Engineer: What is the target?

Analyst: An ATP-binding cassette domain-containing protein from Bacteroidota, possibly just one domain of it.

Engineer: And the site?

Analyst: A patch of helices, loops and a strand, mixing hydrophobic and polar side chains. All structures here are modeled, so every binding effect is a prediction, not a measurement.

Engineer: The target sequence is MLEAISIVKDYKGQKALNYVSFKVNLGEVFCLVGANGAGKSTLIKLFTGQLTPTTGSANIDGYSVAGDFNAVKHKVAYIPENLMLYGHLNAIENLDLFCSVSNLKYTTNELSLFLRQAGLNEVHYSKRLENYSKGMRQKVGIAYALAKKAEYLFLDEPTSGLDPKSIIEFSEIIKQLSKTGITILMTSHDLHRSINDADKIGIMKDGNLLEVIETDDYTHSELEEKYMNYMIN

Our starting minibinder is MSEKEKELKERIKEILRVLSEFRKNQFGTKPLSEETIDRIASKLAKKYAKKPESILGLIKKYGFDAFEELLKQ

The two are predicted to dock like this:
């Protein structure tokens, strides 16, 4: 389970996060939604060990990330908005490299299976990454998450810059990962995608978590109205 | 520095940036500064007149942390 407990993040008097609390249950897809600068990426960085909270805690399976990340880091995979891969290698070679750096050893066939599970079409496996779209690079990141047997997946703006086909493929992959028991925390500035993909939405504005909504309890129109009411006021 | 040596250095910097960013994202480690990357890439470009991809083999063999320590010597 993911848990944010009264998290404050203060950058020399500017509160990026203002007493943020929420939970993500096992196998849930939770999406933080809000404008750029609302604090979404800061929360992801706190759960991935890249930042330390000013006060409060980000916990994974009861372990404080700031104090005990070594205890949980093997369970975590993070896909940043712009995933950096080595452009002169193909997908199998990049995945092999990242697995090797993680002390994970796989055969080419095993690596290919992870790429297939992540939704990368086999015709692209021999192409150099420099010729990949964002959506294709993202699938390599998902394959790494599968290869490390991650229980928690963090994604920063995963649908930003994707074409319509890639957005649909991403939604299908997220549903599949969630059904296998992977817990997902992602960020988006696109409410419509978040409603379709997430079990819960956290509406964020100016470092505040304004409401946590279960998407099954509302129609799309009702969620849009709630969101617009927060953003206008 | 020759044009080929300069090109080799730039490819090595790319490898180091990719791996440094990966380790930051997946393990929470502090990324290498551009100054550190530039110094390491210069040393490697002088040691390896061949393709920068041979450096990937060393990183796989020693691990990135141990490879990084070897380069500080």
């Amino acid at each position: 389970m993911l848990e944010a407990i009264s998290i404050v993040k203060d950058y020399k008097g500017q509160k990026a996060l203002n007493y943020v609390s929420f939970k993500v249950n096992l196998g849930e897809v939770f999406c933080l939604v809000g404008a750029n600068g609302a604090g979404k990426s800061t929360l992801i960085k706190l759960f991935t060990g890249q930042l330390t909270p000013t006060t409060g805690s980000a916990n994974i399976d009861g372990y404080s990330v700031a104090g005990d990340f070594n205890a949980v880091k093997h369970k975590v995979a993070y896909i940043p908005e712009n995933l950096m891969l080595y452009g002169h290698l193909n997908a199998i070679e990049n995945l092999d490299l990242f697995c090797s750096v993680s002390n994970l050893k796989y055969t080419t066939n095993e690596l290919s299976l992870f790429l297939r599970q992540a939704g990368l079409n086999e015709v692209h496996y021999s192409k150099r990454l420099e010729n990949y779209s964002k959506g294709m690079r993202q699938k390599v990141g998902i394959a790494y998450a599968l290869a490390k047997k991650a229980e928690y997946l963090f994604l920063d703006e995963p649908t930003s810059g994707l074409d319509p086909k890639s957005i649909i493929e991403f939604s299908e992959i997220i549903k599949q990962l969630s059904k296998t028991g992977i817990t997902i925390l992602m960020t988006s500035h696109d409410l419509h995608r978040s409603i379709n993909d997430a079990d819960k939405i956290g509406i964020m504005k100016d470092g505040n978590l304004l409401e946590v909504i279960e998407t099954d309890d509302y129609t799309h129109s009702e969620l849009e109205e709630k969101y617009m009411n927060y953003m206008i006021n | 520095m020759s044009e080929k040596e300069k090109e080799l250095k730039e490819r090595i910097k790319e490898i180091l940036r990719v791996l440094s960013e990966f380790r930051k994202n997946q393990f929470g480690t502090k990324p290498l500064s551009e100054e550190t990357i530039d110094r390491i890439a210069s040393k490697l470009a002088k040691k390896y007149a061949k393709k920068p991809e041979s450096i990937l083999g060393l990183i796989k063999k020693y691990g990135f942390d141990a490879f990084e320590e070897l380069l500080k010597q």

Each mutant carries swaps in the binder and faces the incumbent, the best design so far. How does predicted affinity change with R17I+V18Y+E21R+F27H?

Analyst: It falls sharply, and no reliable pose emerges. In helix 1, V18 sits against target M84, L85, Y86 and F98, where tyrosine may be too bulky. But E21's contact with target M84 and F27's with target K73 and S102 are also at stake.

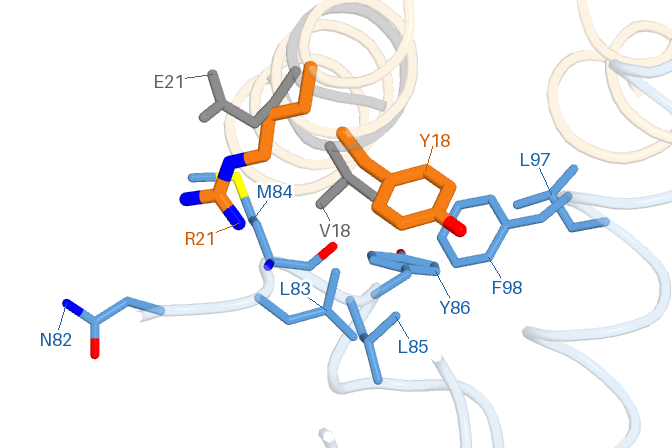
V18Y and E21R overlaid on the incumbent's pose near target M84, Y86 and F98, with old side chains gray, new ones orange and target residues blue. Only one of the repeated predictions is pictured each time, with dashes for its possible hydrogen bonds; some don't hold up in repeat predictions, and the text doesn't count them.

Engineer: Briefly: N25Y and binding?

Analyst: The models say it impairs it. Helix 1's N25 rests on target Y78. Tyrosine also reaches target Q50 and P80, but binder K24 loses Q50, so the ring may crowd its neighbor.

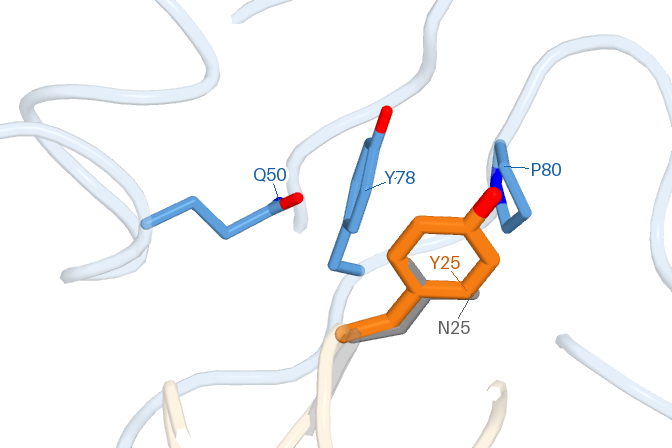
N25Y beside target Q50, Y78 and P80.

Engineer: Is I15V+L19A+A66S neutral for binding?

Analyst: No, it's predicted to be detrimental. In helix 1, V15 keeps target Y86, but A19 gives up leucine's contacts with target L97, F98 and V101. Binder K60 also loses its salt bridge to target D96, while position 66 stays off the interface. No swap can be blamed alone.

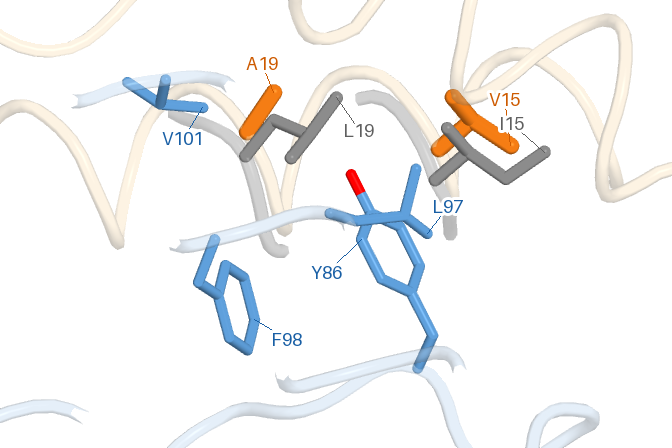
L19A and I15V near target Y86, L97, F98 and V101.

Engineer: Is I59M expected to increase affinity?

Analyst: No, little change is expected. Either side chain at this helix 3 position only grazes target V101, so there seems little to gain or lose in this design.

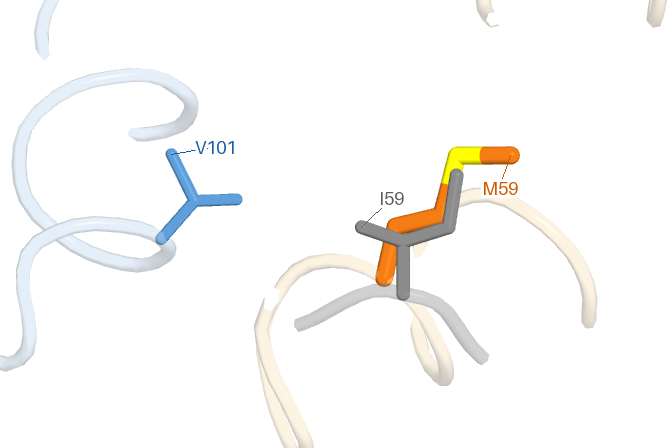
I59M near target V101.

Engineer: What does E14D do to the strength of the complex?

Analyst: Nothing notable in the models. The shorter acid in helix 1 keeps its charge but now just brushes target Y86, suggesting that packing contributes little here.

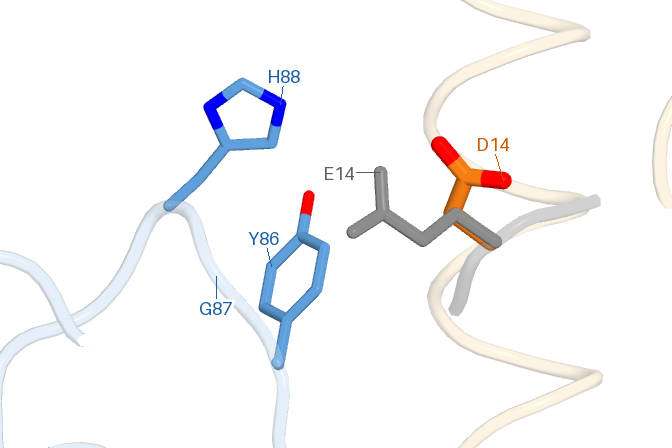
E14D near target Y86, G87 and H88.

Engineer: Describe the change in predicted affinity from I15A+K24P+E53N+K60R.

Analyst: It drops steeply, leaving no credible pose. Proline may disrupt helix 1, alanine offers target Y86 less surface, and arginine could alter K60's salt bridge to target D96. These effects can't be separated.

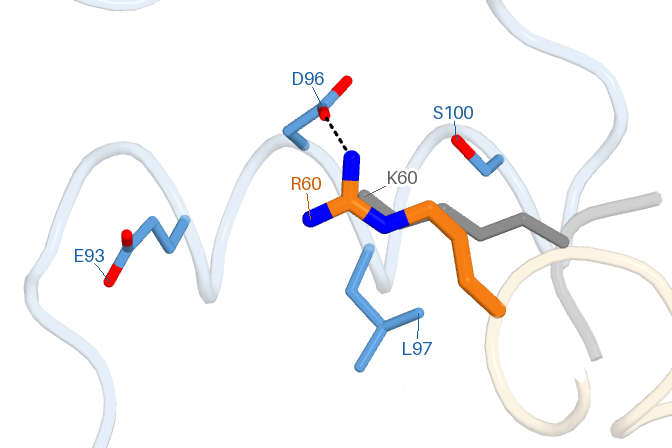
K60R near target E93, D96, L97 and S100.

Engineer: I15V+R23K+S42E+L58I and binding?

Analyst: Predicted binding improves, making this the incumbent. V15 retains target Y86, K23 grazes target V101, and positions 42 and 58 make no lasting contact. Binder R11 gains a backbone hydrogen bond with target Y86, I55 reaches that ring, and Q26 settles against target Y78. The group may seat the binder better.

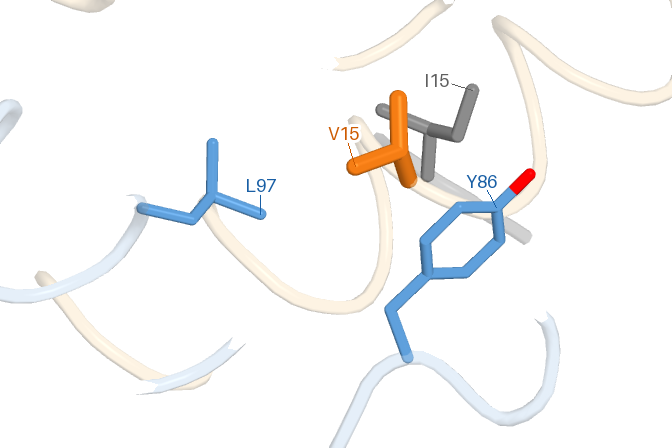
I15V near target Y86 and L97.

Engineer: Is R11Q+K24P+F27Y a neutral change?

Analyst: No, it's predicted to be very detrimental, with no dependable pose. It replaces R11, which hydrogen-bonds to target H88, and alters the ring lying against target K73 and S102. Both K24P mutants lose their pose, consistent with helix disruption, though neither isolates it.

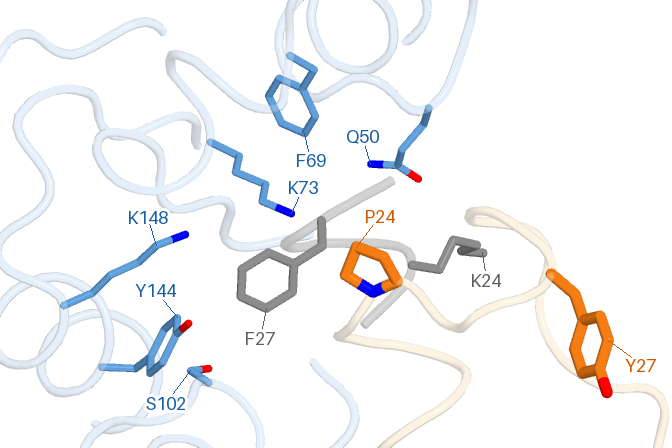
F27Y and K24P overlaid on the incumbent's pose near target Q50, K73 and S102.

Engineer: Should L19A alone increase affinity?

Analyst: Yes, an increase is expected, and it joins the incumbent. Alanine again surrenders leucine's hydrophobic contacts, but binder V15 now meets target L97, K23 meets target V101, and L56 meets target D96. A small residue may let its neighbors approach. Since the earlier mutant with L19A fared worse, the benefit seems to depend on context.

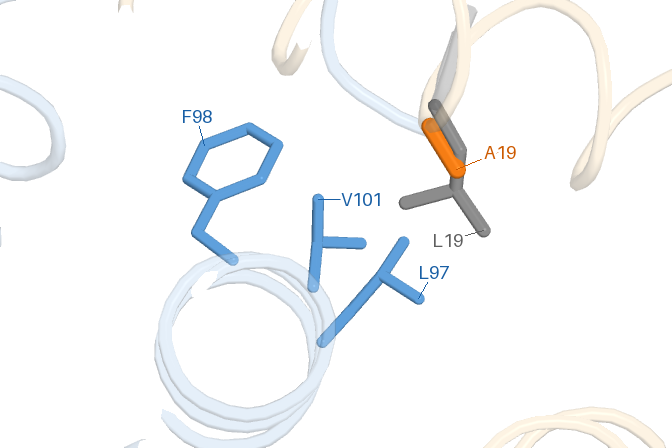
L19A near target L97, F98 and V101.

Engineer: What does R11W+G28T+I59W+F64L do to the complex?

Analyst: It weakens it greatly in the models. W11 meets target H88, loop residue T28 meets target G49 and F69, W59 spreads across target Y86, H88, L89 and L97, and L64 keeps target V101. Yet binder E14, V15 and K23 lose their holds on target Y86, L97 and V101, respectively. Added bulk may push helix 1 away.

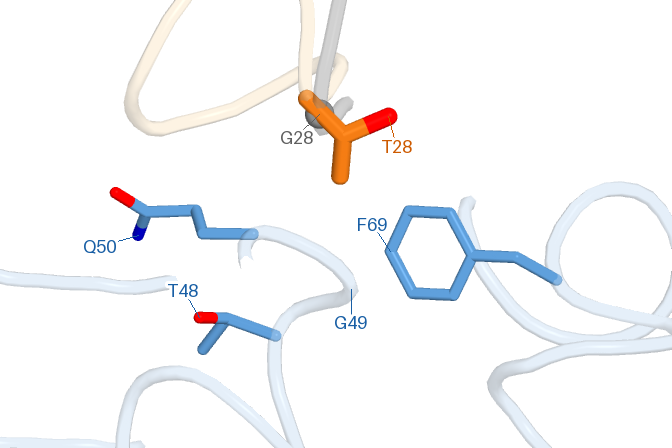
G28T near target T48, G49, Q50 and F69.

Engineer: How does predicted affinity respond to I59M on this incumbent?

Analyst: It falls sharply. I59 now lies against target L97, which methionine only skims, and the same E14, V15 and K23 contacts vanish. The once harmless swap probably matters because branched isoleucine now supports the interface.

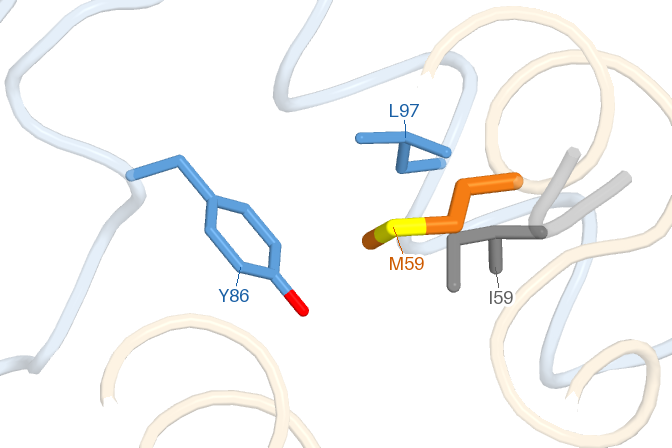
I59M near target Y86 and L97.

Engineer: Briefly, E21Q+Q26N+L56P?

Analyst: Predicted binding suffers badly, and the pose moves. Q21 gains hydrogen bonds to the backbone of target N82 and M84, but the shorter N26 loses the one to target Y78's backbone. Proline removes L56's packing on target E93, D96 and L97, and may distort helix 3.

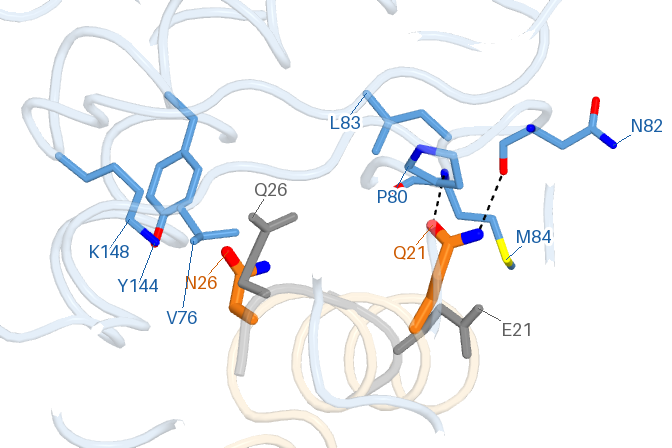
Q26N and E21Q near target N82, M84, Y144 and K148.

Engineer: Is K61Y neutral?

Analyst: No, it's predicted to be detrimental. Neither side chain at this helix 3 position steadily touches the target, so the contacts don't explain it.

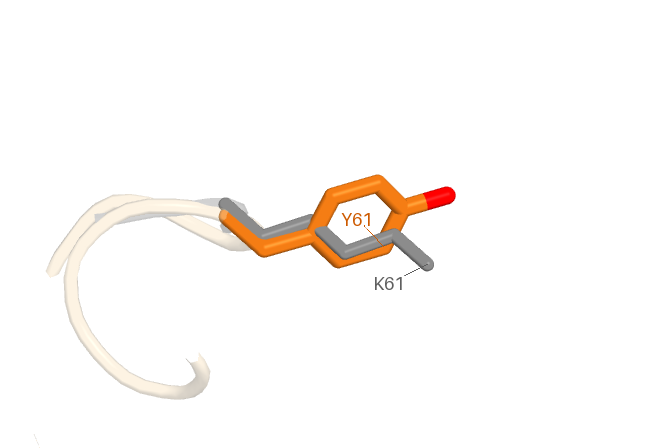
K61Y, with no target residue close enough to draw.

Engineer: Is I12L+K50N+G63P expected to raise affinity?

Analyst: Yes, a rise is expected, and this becomes the incumbent. L12 and N50 stay off the interface, while P63 brushes target N103. Binder E14 gains a hydrogen bond to target Y86, though K23 loses its bond to target V101's backbone. Proline might stiffen its loop, but the credit belongs to the group.

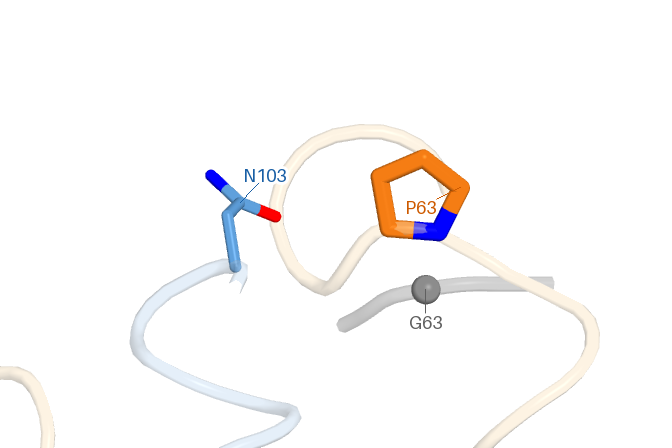
G63P near target N103.

Engineer: What does R17Q+A19R+L56F do to the complex's strength?

Analyst: It weakens it considerably, by prediction. Q17 still only grazes target M84. R19 brings bulk and charge against hydrophobic target V101, and F56 trades target L97 for L89. Binder R11 and E14 lose contacts with target H88 and Y86, perhaps because the larger residues unseat helix 1.

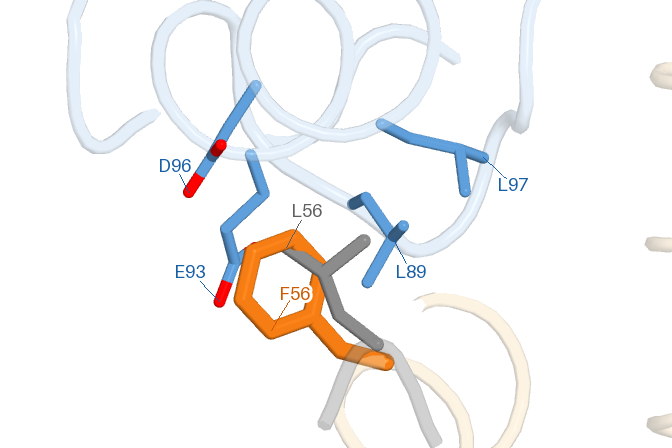
L56F near target L89, E93, D96 and L97.

Engineer: And the change in predicted affinity from F64M?

Analyst: It falls. Both side chains in helix 4 touch target V101, so the contacts offer no explanation. The rigid ring may simply fit better than flexible methionine.

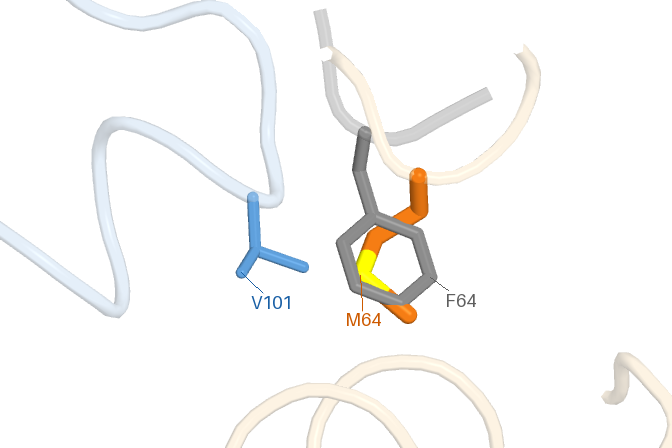
F64M beside target V101.

Engineer: R11K+E14R+E21D+F22D and binding?

Analyst: The models show it severely impaired, with no trustworthy pose. F22 nestles among target L83, F98 and Y144, where burying aspartate should be costly. The swaps also replace the residues hydrogen-bonding to target H88 and Y86, so the cause is uncertain.

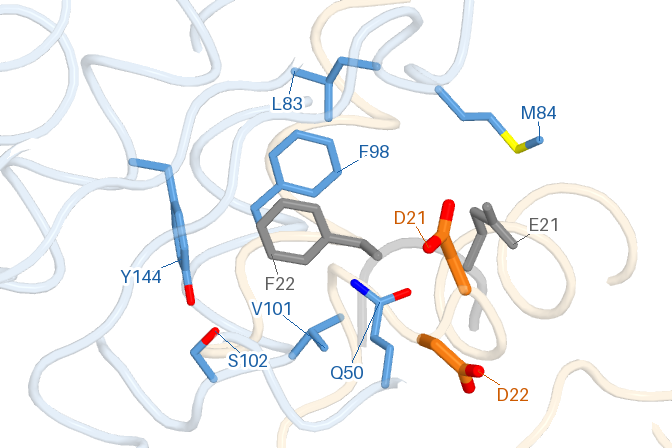
F22D and E21D overlaid on the incumbent's pose near target L83, M84, F98 and Y144.

Engineer: Is A19L+N25M+F27L+E42D neutral?

Analyst: No, it's predicted to be strongly detrimental. L19 regains target L97, F98 and V101, but binder V15 loses target L97 and L56 loses target D96, reversing gains seen with alanine. M25 adds target P80, L27 loses target S102, and D42 stays clear. Crowding at position 19 is plausible, but not isolated.

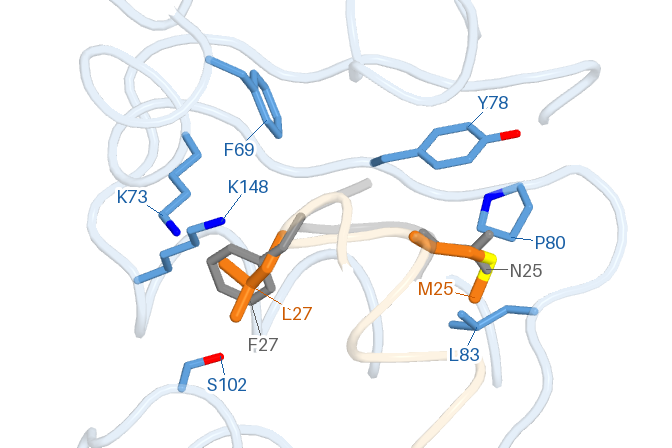
N25M and F27L near target K73, Y78, P80 and S102.

Engineer: Which design is best overall?

Analyst: The one carrying I12L+I15V+L19A+R23K+S42E+K50N+L58I+G63P. It has a confidently modeled interface and far better predicted binding than the start.

Its sequence is MSEKEKELKERLKEVLRVASEFKKNQFGTKPLSEETIDRIAEKLAKKYANKPESILGIIKKYPFDAFEELLKQ

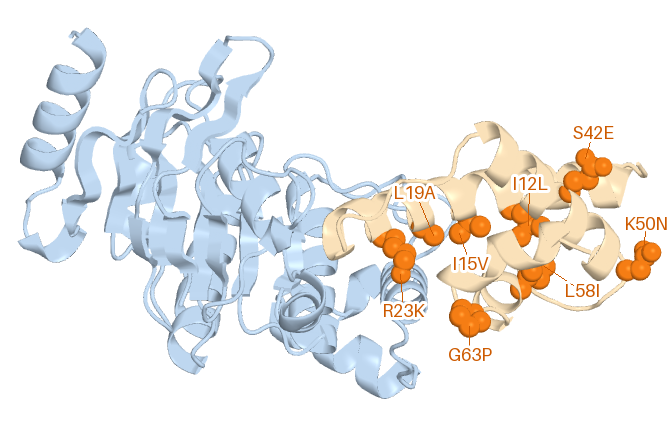
The final complex, target pale blue and binder pale orange, with side chains that differ from the start as orange spheres.

Engineer: So what does this target want from a binder?

Analyst: The predictions favor a close-fitting helix 1, with compact hydrophobic V15 and V18 against target Y86, aromatic F22 among target L83, F98 and Y144, and F27 by target K73 and S102. In this setting, they prefer alanine at position 19. Polar residues flank that core: R11, E14 and Q26 hydrogen-bond to target H88, Y86 and Y78's backbone, respectively, and N25 beats tyrosine beside target Y78.

Beyond helix 1, they favor aliphatic L56 and I59 near target L97, positive K60 opposite target D96, and aromatic F64 on target V101. They disfavor extra bulk that displaces neighboring contacts and, on evidence from combined swaps only, prolines within helices and charges in the hydrophobic patch.